The target was a cupin type-2 domain-containing protein from Frankia.

Target sequence: MALRRVVTGAGPDGAGIFVQDGPAPHVITNDSRPGLEVSYLWSTEEPPSVPGSGAESTRLDQEPVPPAGGTRLISVTYPPGFGLREPAARPPADVDDAAAAPFDDSLLHTTETVDYGVVLRGEICIVLAGGAERALAAGDVLVHNGAAHGWRNRRDEPAVVLYVIVGGRAVGH

Starting antibody Fv, numbered sequentially along each chain: VH: QVQLQESGPGLVAPSQSLSITCTVSGFSLSKRSINWVRQPPGKGLEWLGMILRYGRTFYNSALKSRLSISKDNSKSQVFLKMNSLHTDDTARYYCARRGTGTLLYWGQGTTLTVSS VL: DIVLTQSPASLSASVGETVTITCRASGNIFFVLAWYQQKQGKSPQLLVYYAKWLGDGVPSRFSGSGSGTQYSLKINSLQPDDFGSYYCQHMSGSSVTFGGGTKLEIK

This is the structural model for those sequences.
């Protein structure tokens, strides 16, 4: 289910205006993870200048991991049983999945971001290396400091998580 | 018709630097990631690194200090550079295009011999 | 980083036999495992992706299986063209790793 996104900006006289109000324009799916959806809500490539115009900052083909000092605001829908089952259908063989699945385990093995998450609906488990896990329900907050992890939806309903992804600097750069 | 073709110097002295070029056709480097893999004679495959479509790079941690990958999208070329060569770097060097959890299209490879 | 341990390192078999090659991962790889065939003097060719799905044009006598940390490639009714080297491979968003390889030789 698409989130409503309201965007403000500075108008010609410097007063605040509503620039957009509706669903975000870019949703990413991954055929090897049916039911996984990533909605791009906002993006910055560097610390923003304020006040901003509110011009659309997201692109369907943008880099899913922000550069150092950049951000991504996204929502992720995790289908029931996510992370517990192999794909039900044959995934297409020729997909560059590094670009298409920003929250797949295969894409998040680095420590180059800090992620703030809020569960909006349902329940999702974060699993750390070694198998330790915590369930997060609607209203719970996650701060993830870049360690290797995975996600599991052990419930029969979708989970929706809002993330702010902050680009960091890898140790030993 | 996806094609990748490696070209390099063939023979290089120890302690020198290597530059190998991967020329691609049938797709755009602005839309696809490229990986580098090597294979010493009689040995297995060793991943060296990759360059994502937007230019971000990742490297094999054991070789990271000696490797650099770059590209020129307009020339359809990806470059592998390796410094401080030793005889153990003698291998066939491949570039390959990423598929779904895979390296789906491979070049023929080019042989590098590091010898005095 | 994930380490893949492939076994056996070499295997002798006759045409018509069935063989199995295994690949053990140092941690759970969630079915993200590929198998490659490499004939002498040639580039590797994809056989299996996502643990069990055959690449385009790959004969059905090849099959992959496994989950978690344990994966296998089975070759039924070996043909003369099946002799060569086999590699398993795992891929993340930031790295790729290969097993040590299995050389399959005619007996």
């Amino acid at each position: 289910m698409a989130l409503r996104r309201v965007v403000t900006g500075a108008g010609p006289d410097g007063a605040g205006i509503f620039v957009q109000d509706g669903p975000a324009p870019h949703v990413i799916t991954n055929d090897s993870r049916p039911g996984l959806e990533v909605s791009y809500l906002w993006s910055t490539e560097e610390p923003p200048s304020v006040p901003g115009s509110g011009a659309e900052s997201t692109r369907l083909d943008q880099e899913p991991v922000p550069p150092a000092g950049g951000t991504r605001l996204i929502s992720v829908t995790y289908p029931p049983g996510f992370g517990l089952r192999e794909p039900a259908a044959r995934p297409p063989a020729d997909v560059d999945d590094a670009a298409a699945a920003p929250f797949d385990d295969s894409l998040l093995h680095t420590t180059e971001t800090v992620d703030y998450g809020v569960v909006l609906r349902g329940e999702i488990c974060i699993v750390l290396a070694g198998g330790a896990e915590r369930a997060l329900a609607a209203g719970d907050v996650l701060v993830h400091n870049g360690a290797a992890h995975g996600w599991r939806n052990r419930r029969d309903e979708p989970a929706v998580v809002l993330y702010v992804i902050v680009g960091g600097r890898a140790v030993g750069h | 018709q996806v094609q990748l073709q490696e070209s390099g110097p063939g023979l290089v002295a120890p302690s020198q630097s290597l530059s190998i070029t991967c020329t691609v056709s049938g797709f755009s480097l602005s839309k696809r990631s490229i990986n580098w893999v090597r294979q010493p004679p009689g040995k297995g495959l060793e991943w060296l690194g990759m360059i994502l479509r937007y230019g971000r790079t990742f490297y094999n941690s054991a070789l990271k200090s000696r490797l650099s990958i770059s590209k020129d999208n307009s020339k359809s070329q990806v470059f592998l550079k390796m410094n401080s060569l030793h005889t153990d770097d003698t291998a066939r060097y491949y570039c390959a295009r990423r598929g779904t959890g895979t390296l789906l299209y491979w070049g023929q490879g080019t042989t590098l011999t590091v010898s005095s | 980083d994930i380490v893949l341990t492939q076994s056996p390192a070499s295997l002798s078999a006759s045409v018509g036999e069935t063989v199995t090659i295994t690949c053990r991962a140092s941690g759970n790889i969630f079915f993200v495992l590929a198998w490659y065939q490499q004939k002498q003097g040639k580039s590797p060719q994809l056989l299996v992706y996502y643990a069990k799905w055959l690449g385009d044009g790959v004969p059905s006598r090849f099959s992959g299986s496994g989950s978690g940390t344990q994966y296998s490639l089975k070759i039924n009714s070996l043909q003369p063209d099946d002799f060569g080297s086999y590699y398993c491979q795992h891929m993340s968003g930031s790295s790729v790793t290969f097993g040590g390889g299995t050389k399959l030789e005619i007996k």

All structures and binding effects described here came from computational prediction, and none was measured.

## Step 1: Heavy-chain position 101

Heavy-chain Gly101→Tyr, in CDR-H3, was predicted to boost binding. Glycine had offered only a backbone hydrogen bond to target Asp97. Tyrosine traded that for a hydrogen bond to target Asp104, and neighbouring heavy-chain Thr100 gained one to the backbone of target Asp94. A long side chain ending in a hydroxyl could reach a carboxylate that glycine could not, which may explain the gain. This design became the baseline.

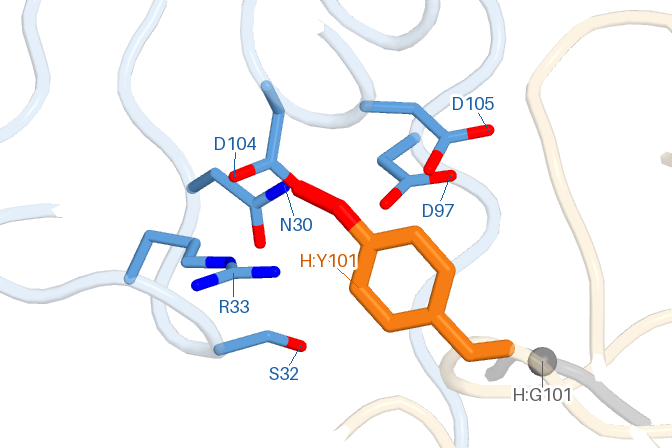
Heavy-chain Gly101→Tyr, with the old residue in gray, the new side chain in orange and target residues, including Asp97 and Asp104, in blue. In every panel, a dashed line is a polar contact in that particular model; the discussion ignores those that don't recur across predictions.

## Step 2: Heavy-chain position 54

Heavy-chain Tyr54→Phe, in CDR-H2, left predicted affinity essentially unchanged. Tyrosine had rested against target Glu63, Pro64 and Ala98. Phenylalanine kept those contacts and extended to Asp61, Gln62 and Ala99, while heavy-chain Thr100 lost its bond to target Asp94. The hydroxyl therefore seemed dispensable in this setting, and broader contact brought no evident benefit. The baseline kept tyrosine.

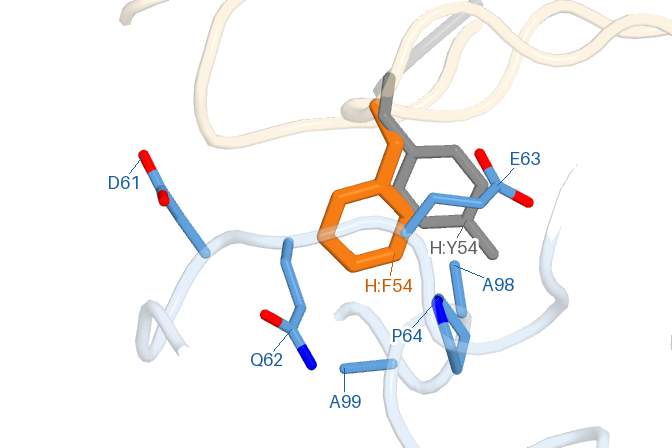
Heavy-chain Tyr54→Phe beside target Asp61 through Pro64, Ala98 and Ala99.

## Step 3: Heavy-chain 54 and light-chain 93

The pair heavy-chain Tyr54→Ile/light-chain Gly93→Ser underperformed the baseline in silico. Isoleucine retained target Glu63 but gave up Pro64 and Ala98, and the salt bridge to Glu63 passed from heavy-chain Arg56 to Arg53. In CDR-L3, the serine only grazed the target, as glycine had. A branched side chain may have covered this patch less well than a flat ring, although neither substitution was tested alone. Both were dropped.

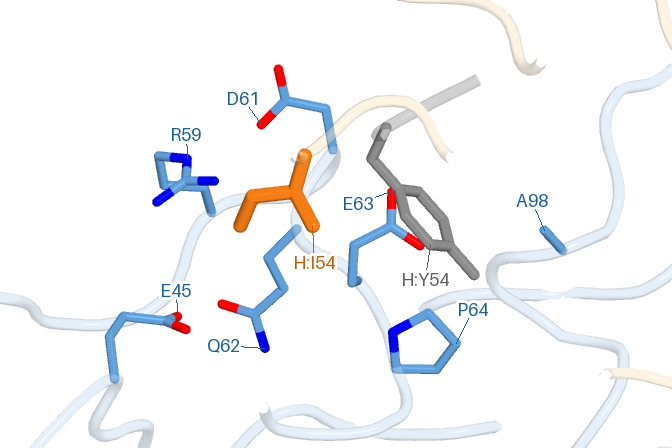
Heavy-chain Tyr54→Ile, with target residues including Glu63, Pro64 and Ala98.

## Step 4: Light-chain positions 49 and 92

Light-chain Tyr49→Phe/Ser92→Ile was expected to reduce affinity. Tyr49, a framework residue, had lain along target Pro91, Pro92 and Ala93 while hydrogen-bonding to Arg90 and the Pro91 backbone. Phenylalanine preserved the nonpolar contact but lost the bonds. In CDR-L3, isoleucine met target Leu107 and Leu108, where serine had made little contact, and the antibody settled into a different orientation. Losing the hydroxyl was a plausible cause, but the pairing left that unproven. The baseline stood.

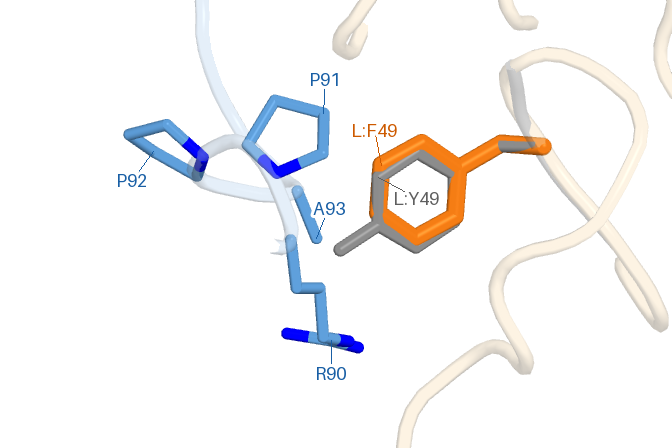
Light-chain Tyr49→Phe near target Arg90 through Ala93, with the earlier binder superimposed on the new pose.

## Step 5: Heavy-chain positions 32 and 54

With heavy-chain Arg32→Asn/Tyr54→Phe, predicted affinity stayed about level. Arg32, in CDR-H1, had formed a salt bridge and a hydrogen bond with target Asp94 and leaned against Asp96. Asparagine merely brushed Asp96, while Phe54 spread out as in step 2. Because Phe54 alone had also been neutral, the arginine apparently contributed little here despite its favourable charge. Neither substitution was kept.

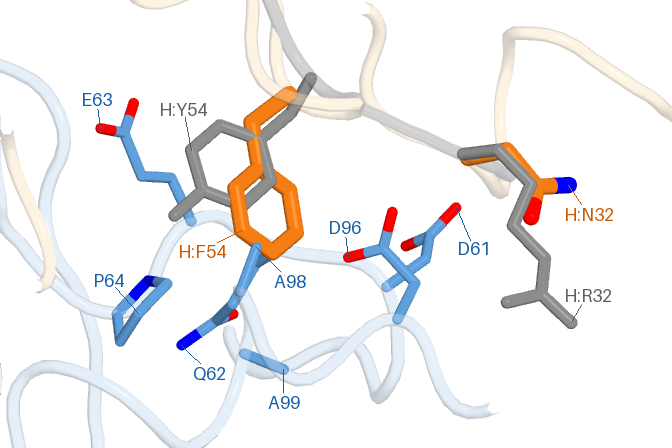
Heavy-chain Arg32→Asn/Tyr54→Phe, with target Asp61 through Pro64, Asp96, Ala98 and Ala99.

## Step 6: Heavy-chain positions 53 and 100

Heavy-chain Arg53→Phe/Thr100→Gln was predicted to strengthen binding. In CDR-H2, Arg53 had hardly engaged the target, whereas phenylalanine settled against Asp61, Ala98 and Ala99. In CDR-H3, Thr100 had hydrogen-bonded to the target backbone from Pro92 to Val95. Glutamine held Ala93 and Val95 through backbone-to-backbone bonds, and its longer side chain reached target Asn30 and Ser32.

A ring against small alanines and an amide among polar groups both made chemical sense, so the credit could not be divided. Both entered the baseline.

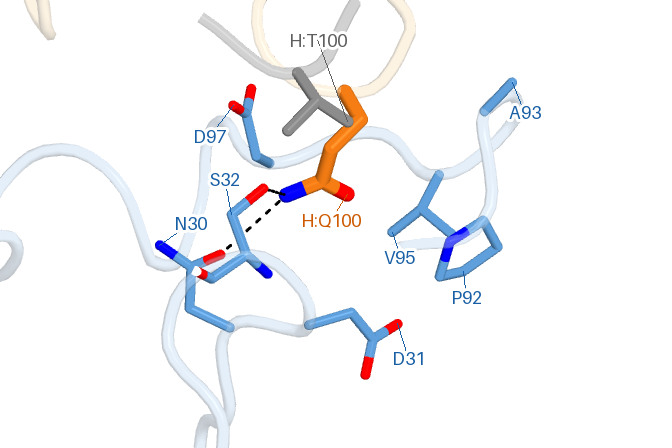
Heavy-chain Thr100→Gln, with target residues including Asn30, Ser32, Ala93 and Val95.

## Step 7: Heavy-chain position 53

Heavy-chain Phe53→Trp was predicted to diminish binding sharply. Tryptophan left the patch formed by target Asp61, Ala98 and Ala99, instead hydrogen-bonding to Asp97 and touching Arg134. The antibody moved on the target, and heavy-chain Leu52 and Tyr54 lost contacts with Ala98, Glu63 and Pro64. The larger ring probably did not fit the original site, and new polar contacts elsewhere did not compensate. Phenylalanine stayed.

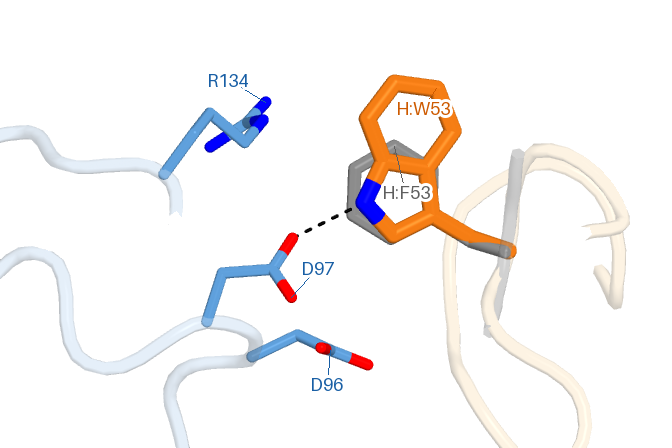
Heavy-chain Phe53→Trp near target Asp96, Asp97 and Arg134, with the earlier binder superimposed on the new pose.

## Step 8: Heavy-chain position 101

Heavy-chain Tyr101→Gly, a reversal of step 1, outperformed the baseline in silico. Tyrosine had by then been hydrogen-bonding to target Asn30 and Asp104 and touching Ser32, Asp97 and Ala101. Glycine kept only the backbone bond to Asp97, while heavy-chain Arg98 gained contact with that same aspartate.

The contacts did not readily explain the gain. The preference at this position seemed to depend on its surroundings, which now included heavy-chain Gln100, itself reaching toward target Asn30 and Ser32. Glycine returned to the baseline.

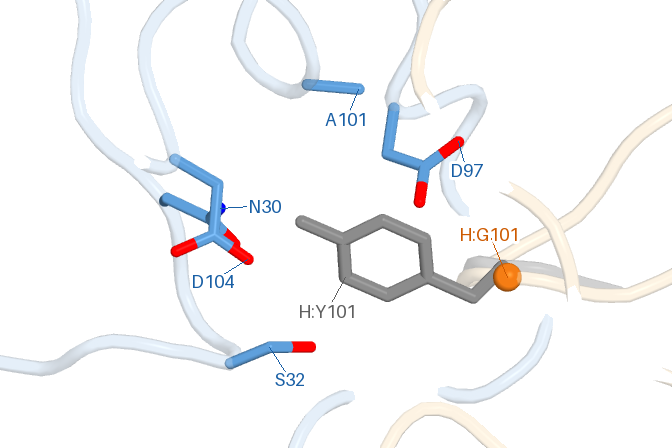
Heavy-chain Tyr101→Gly, with target Asn30, Ser32, Asp97, Ala101 and Asp104.

## Step 9: Heavy-chain position 33

Predicted affinity was far lower with heavy-chain Ser33→Phe. This CDR-H1 serine had hydrogen-bonded to target Asp96 through both its backbone and its side chain. Phenylalanine engaged Asp97 instead, the binding geometry changed, and heavy-chain Arg32 lost its salt bridge to target Asp96. A small hydroxyl-bearing residue suited that carboxylate, and a bulky nonpolar ring likely pushed it out of place. Serine was retained.

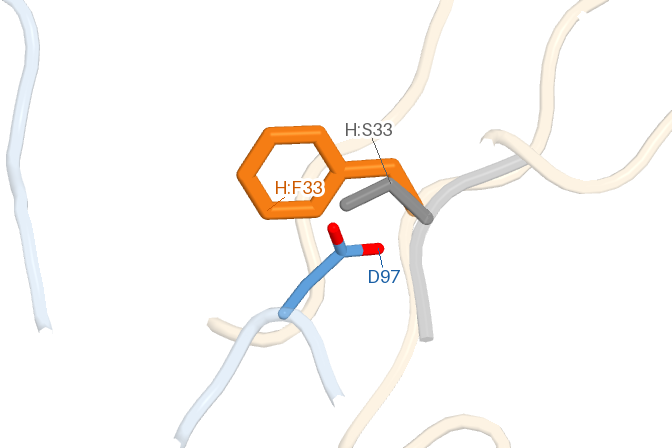
Heavy-chain Ser33→Phe beside target Asp97, with the earlier binder superimposed on the new pose.

## Step 10: Heavy-chain position 100

Heavy-chain Gln100→Arg was expected to reduce affinity greatly. Arginine preserved glutamine's contacts with target Ser32, Pro91, Ala93 and Val95, and added hydrogen bonds to Asn30 and the Pro92 backbone. Those contacts gave no explanation for the loss. One possibility was the cost of taking a positive charge out of water without giving it an acidic partner. The baseline kept glutamine.

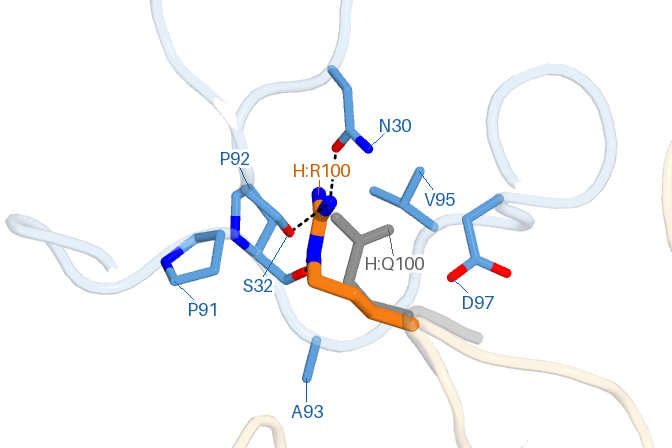
Heavy-chain Gln100→Arg, with target residues including Asn30, Ser32 and Pro91 through Ala93.

## Step 11: Heavy-chain position 52

Heavy-chain Leu52→Trp, in CDR-H2, underperformed by a wide margin in silico. Leucine had rested on target Ala98, and tryptophan touched both Ala98 and Pro102. Meanwhile, heavy-chain Arg32 lost its hold on target Asp96, and heavy-chain Phe53 lost Asp61. The extra bulk may have disturbed the neighbours' fit, costing more than the added contact was worth. The substitution was discarded.

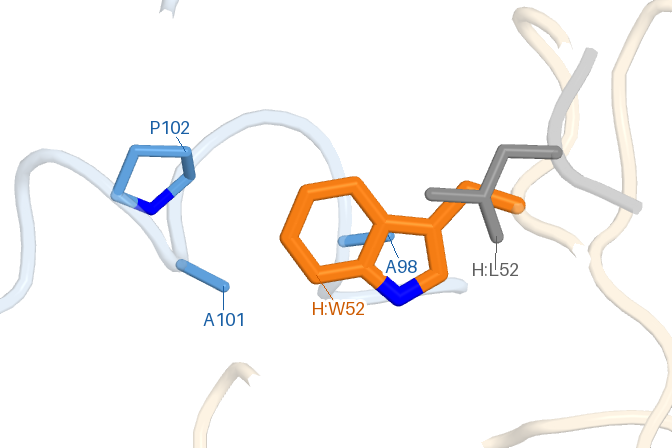
Heavy-chain Leu52→Trp beside target Ala98, Ala101 and Pro102.

## Step 12: Heavy-chain 101 and light-chain 50

Predicted affinity was higher with heavy-chain Gly101→Tyr/light-chain Tyr50→Phe. Tyr101 recovered its hydrogen bonds to target Asn30 and Asp104 and its contacts with Ser32, Asp97 and Ala101. In CDR-L2, phenylalanine gave up tyrosine's hydrogen bond to target Arg33, remained against Ser32, Arg33 and Pro91, and added Pro87.

This design differed from that of step 6 only by light-chain Phe50, yet it surpassed the step 8 design, which had itself surpassed step 6. Removing the hydroxyl thus appeared helpful when Tyr101 was present, perhaps by letting the ring sit better among the prolines. Both substitutions joined the baseline.

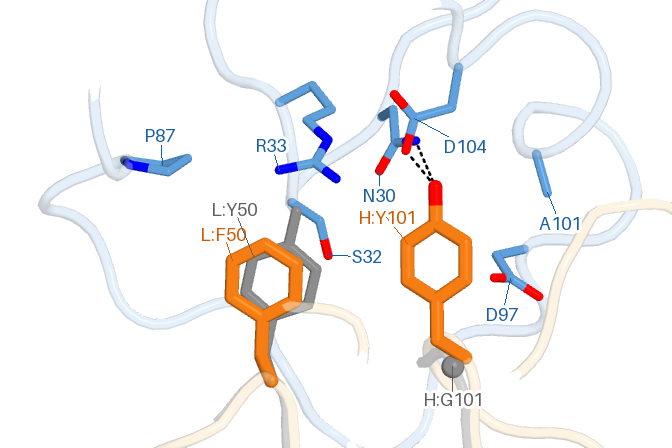
Light-chain Tyr50→Phe and heavy-chain Gly101→Tyr, with target residues including Asn30, Arg33, Pro87 and Asp104.

## Step 13: Heavy-chain position 52

Heavy-chain Leu52→Val was predicted to weaken binding severely. The shorter valine scarcely reached target Ala98, and heavy-chain Tyr54 also lost its contact and hydrogen bond with that residue. Together with the tryptophan result, this suggested a narrow size requirement, with leucine long enough to meet the alanine without crowding it. Leucine remained.

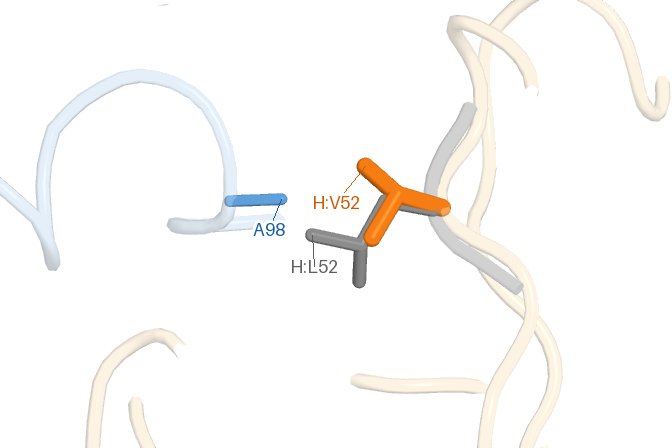
Heavy-chain Leu52→Val beside target Ala98.

## Step 14: Heavy-chain position 53

Heavy-chain Phe53→Leu was predicted to diminish binding. Phenylalanine had covered target Asp61, Ala98 and Ala99, while leucine made only glancing contact with Asp96 and Ala98. Hydrophobicity alone seemed insufficient: leucine apparently filled too little of a site for which tryptophan had been too large. The baseline was unchanged.

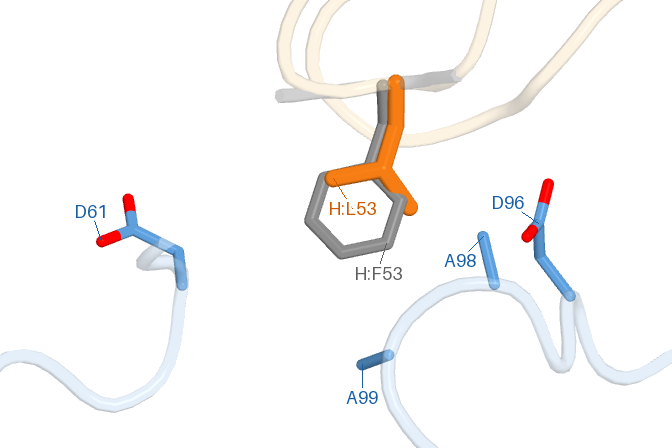
Heavy-chain Phe53→Leu, with target Asp61, Asp96, Ala98 and Ala99.

## What the predictions favored

The best design came from step 12 and carried heavy-chain Arg53→Phe/Thr100→Gln/Gly101→Tyr and light-chain Tyr50→Phe. Its predicted affinity was far higher than that of the starting antibody, and its interface was modelled with confidence.

Final sequence: VH: QVQLQESGPGLVAPSQSLSITCTVSGFSLSKRSINWVRQPPGKGLEWLGMILFYGRTFYNSALKSRLSISKDNSKSQVFLKMNSLHTDDTARYYCARRGQYTLLYWGQGTTLTVSS VL: DIVLTQSPASLSASVGETVTITCRASGNIFFVLAWYQQKQGKSPQLLVYFAKWLGDGVPSRFSGSGSGTQYSLKINSLQPDDFGSYYCQHMSGSSVTFGGGTKLEIK

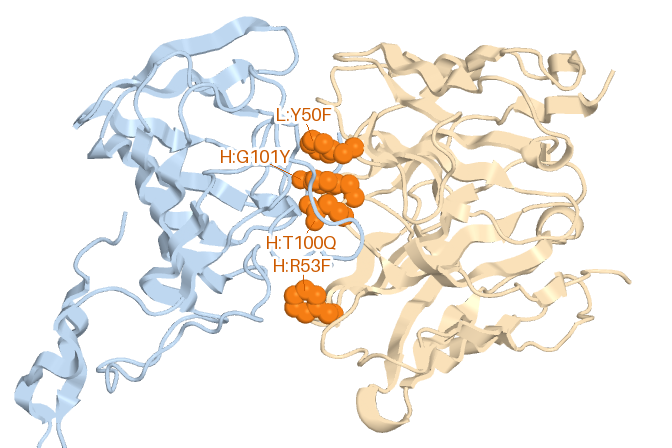
The whole final complex, with the target in pale blue, the binder in pale orange and the side chains that differed from the start as orange spheres.

The predictions favored a binder that followed the target loop from Glu86 to Ala99 and matched its changing chemistry. The proline-rich part suited light-chain aromatics: Phe31, Phe50 and Tyr49, whose hydroxyl was probably worth keeping. The acidic part, Asp94, Asp96 and Asp97, was met by small, polar heavy-chain Ser33 and by heavy-chain Arg32, Arg97 and Arg98, although Arg32 had seemed replaceable in an earlier design.

Around target Ala98, the predictions called for closely sized hydrophobic side chains, with leucine at heavy-chain 52 and phenylalanine at 53, and accepted either tyrosine or phenylalanine at 54. Neutral, polar glutamine at heavy-chain 100 linked the loop to target Asn30 and Ser32, while the value of tyrosine at 101 depended on its neighbours.

The choices to avoid on the heavy chain were tryptophan or a smaller aliphatic residue at 52 or 53, a bulky ring at 33 and arginine at 100. Across this surface, the predictions favored suitable size and polarity over simply adding contacts.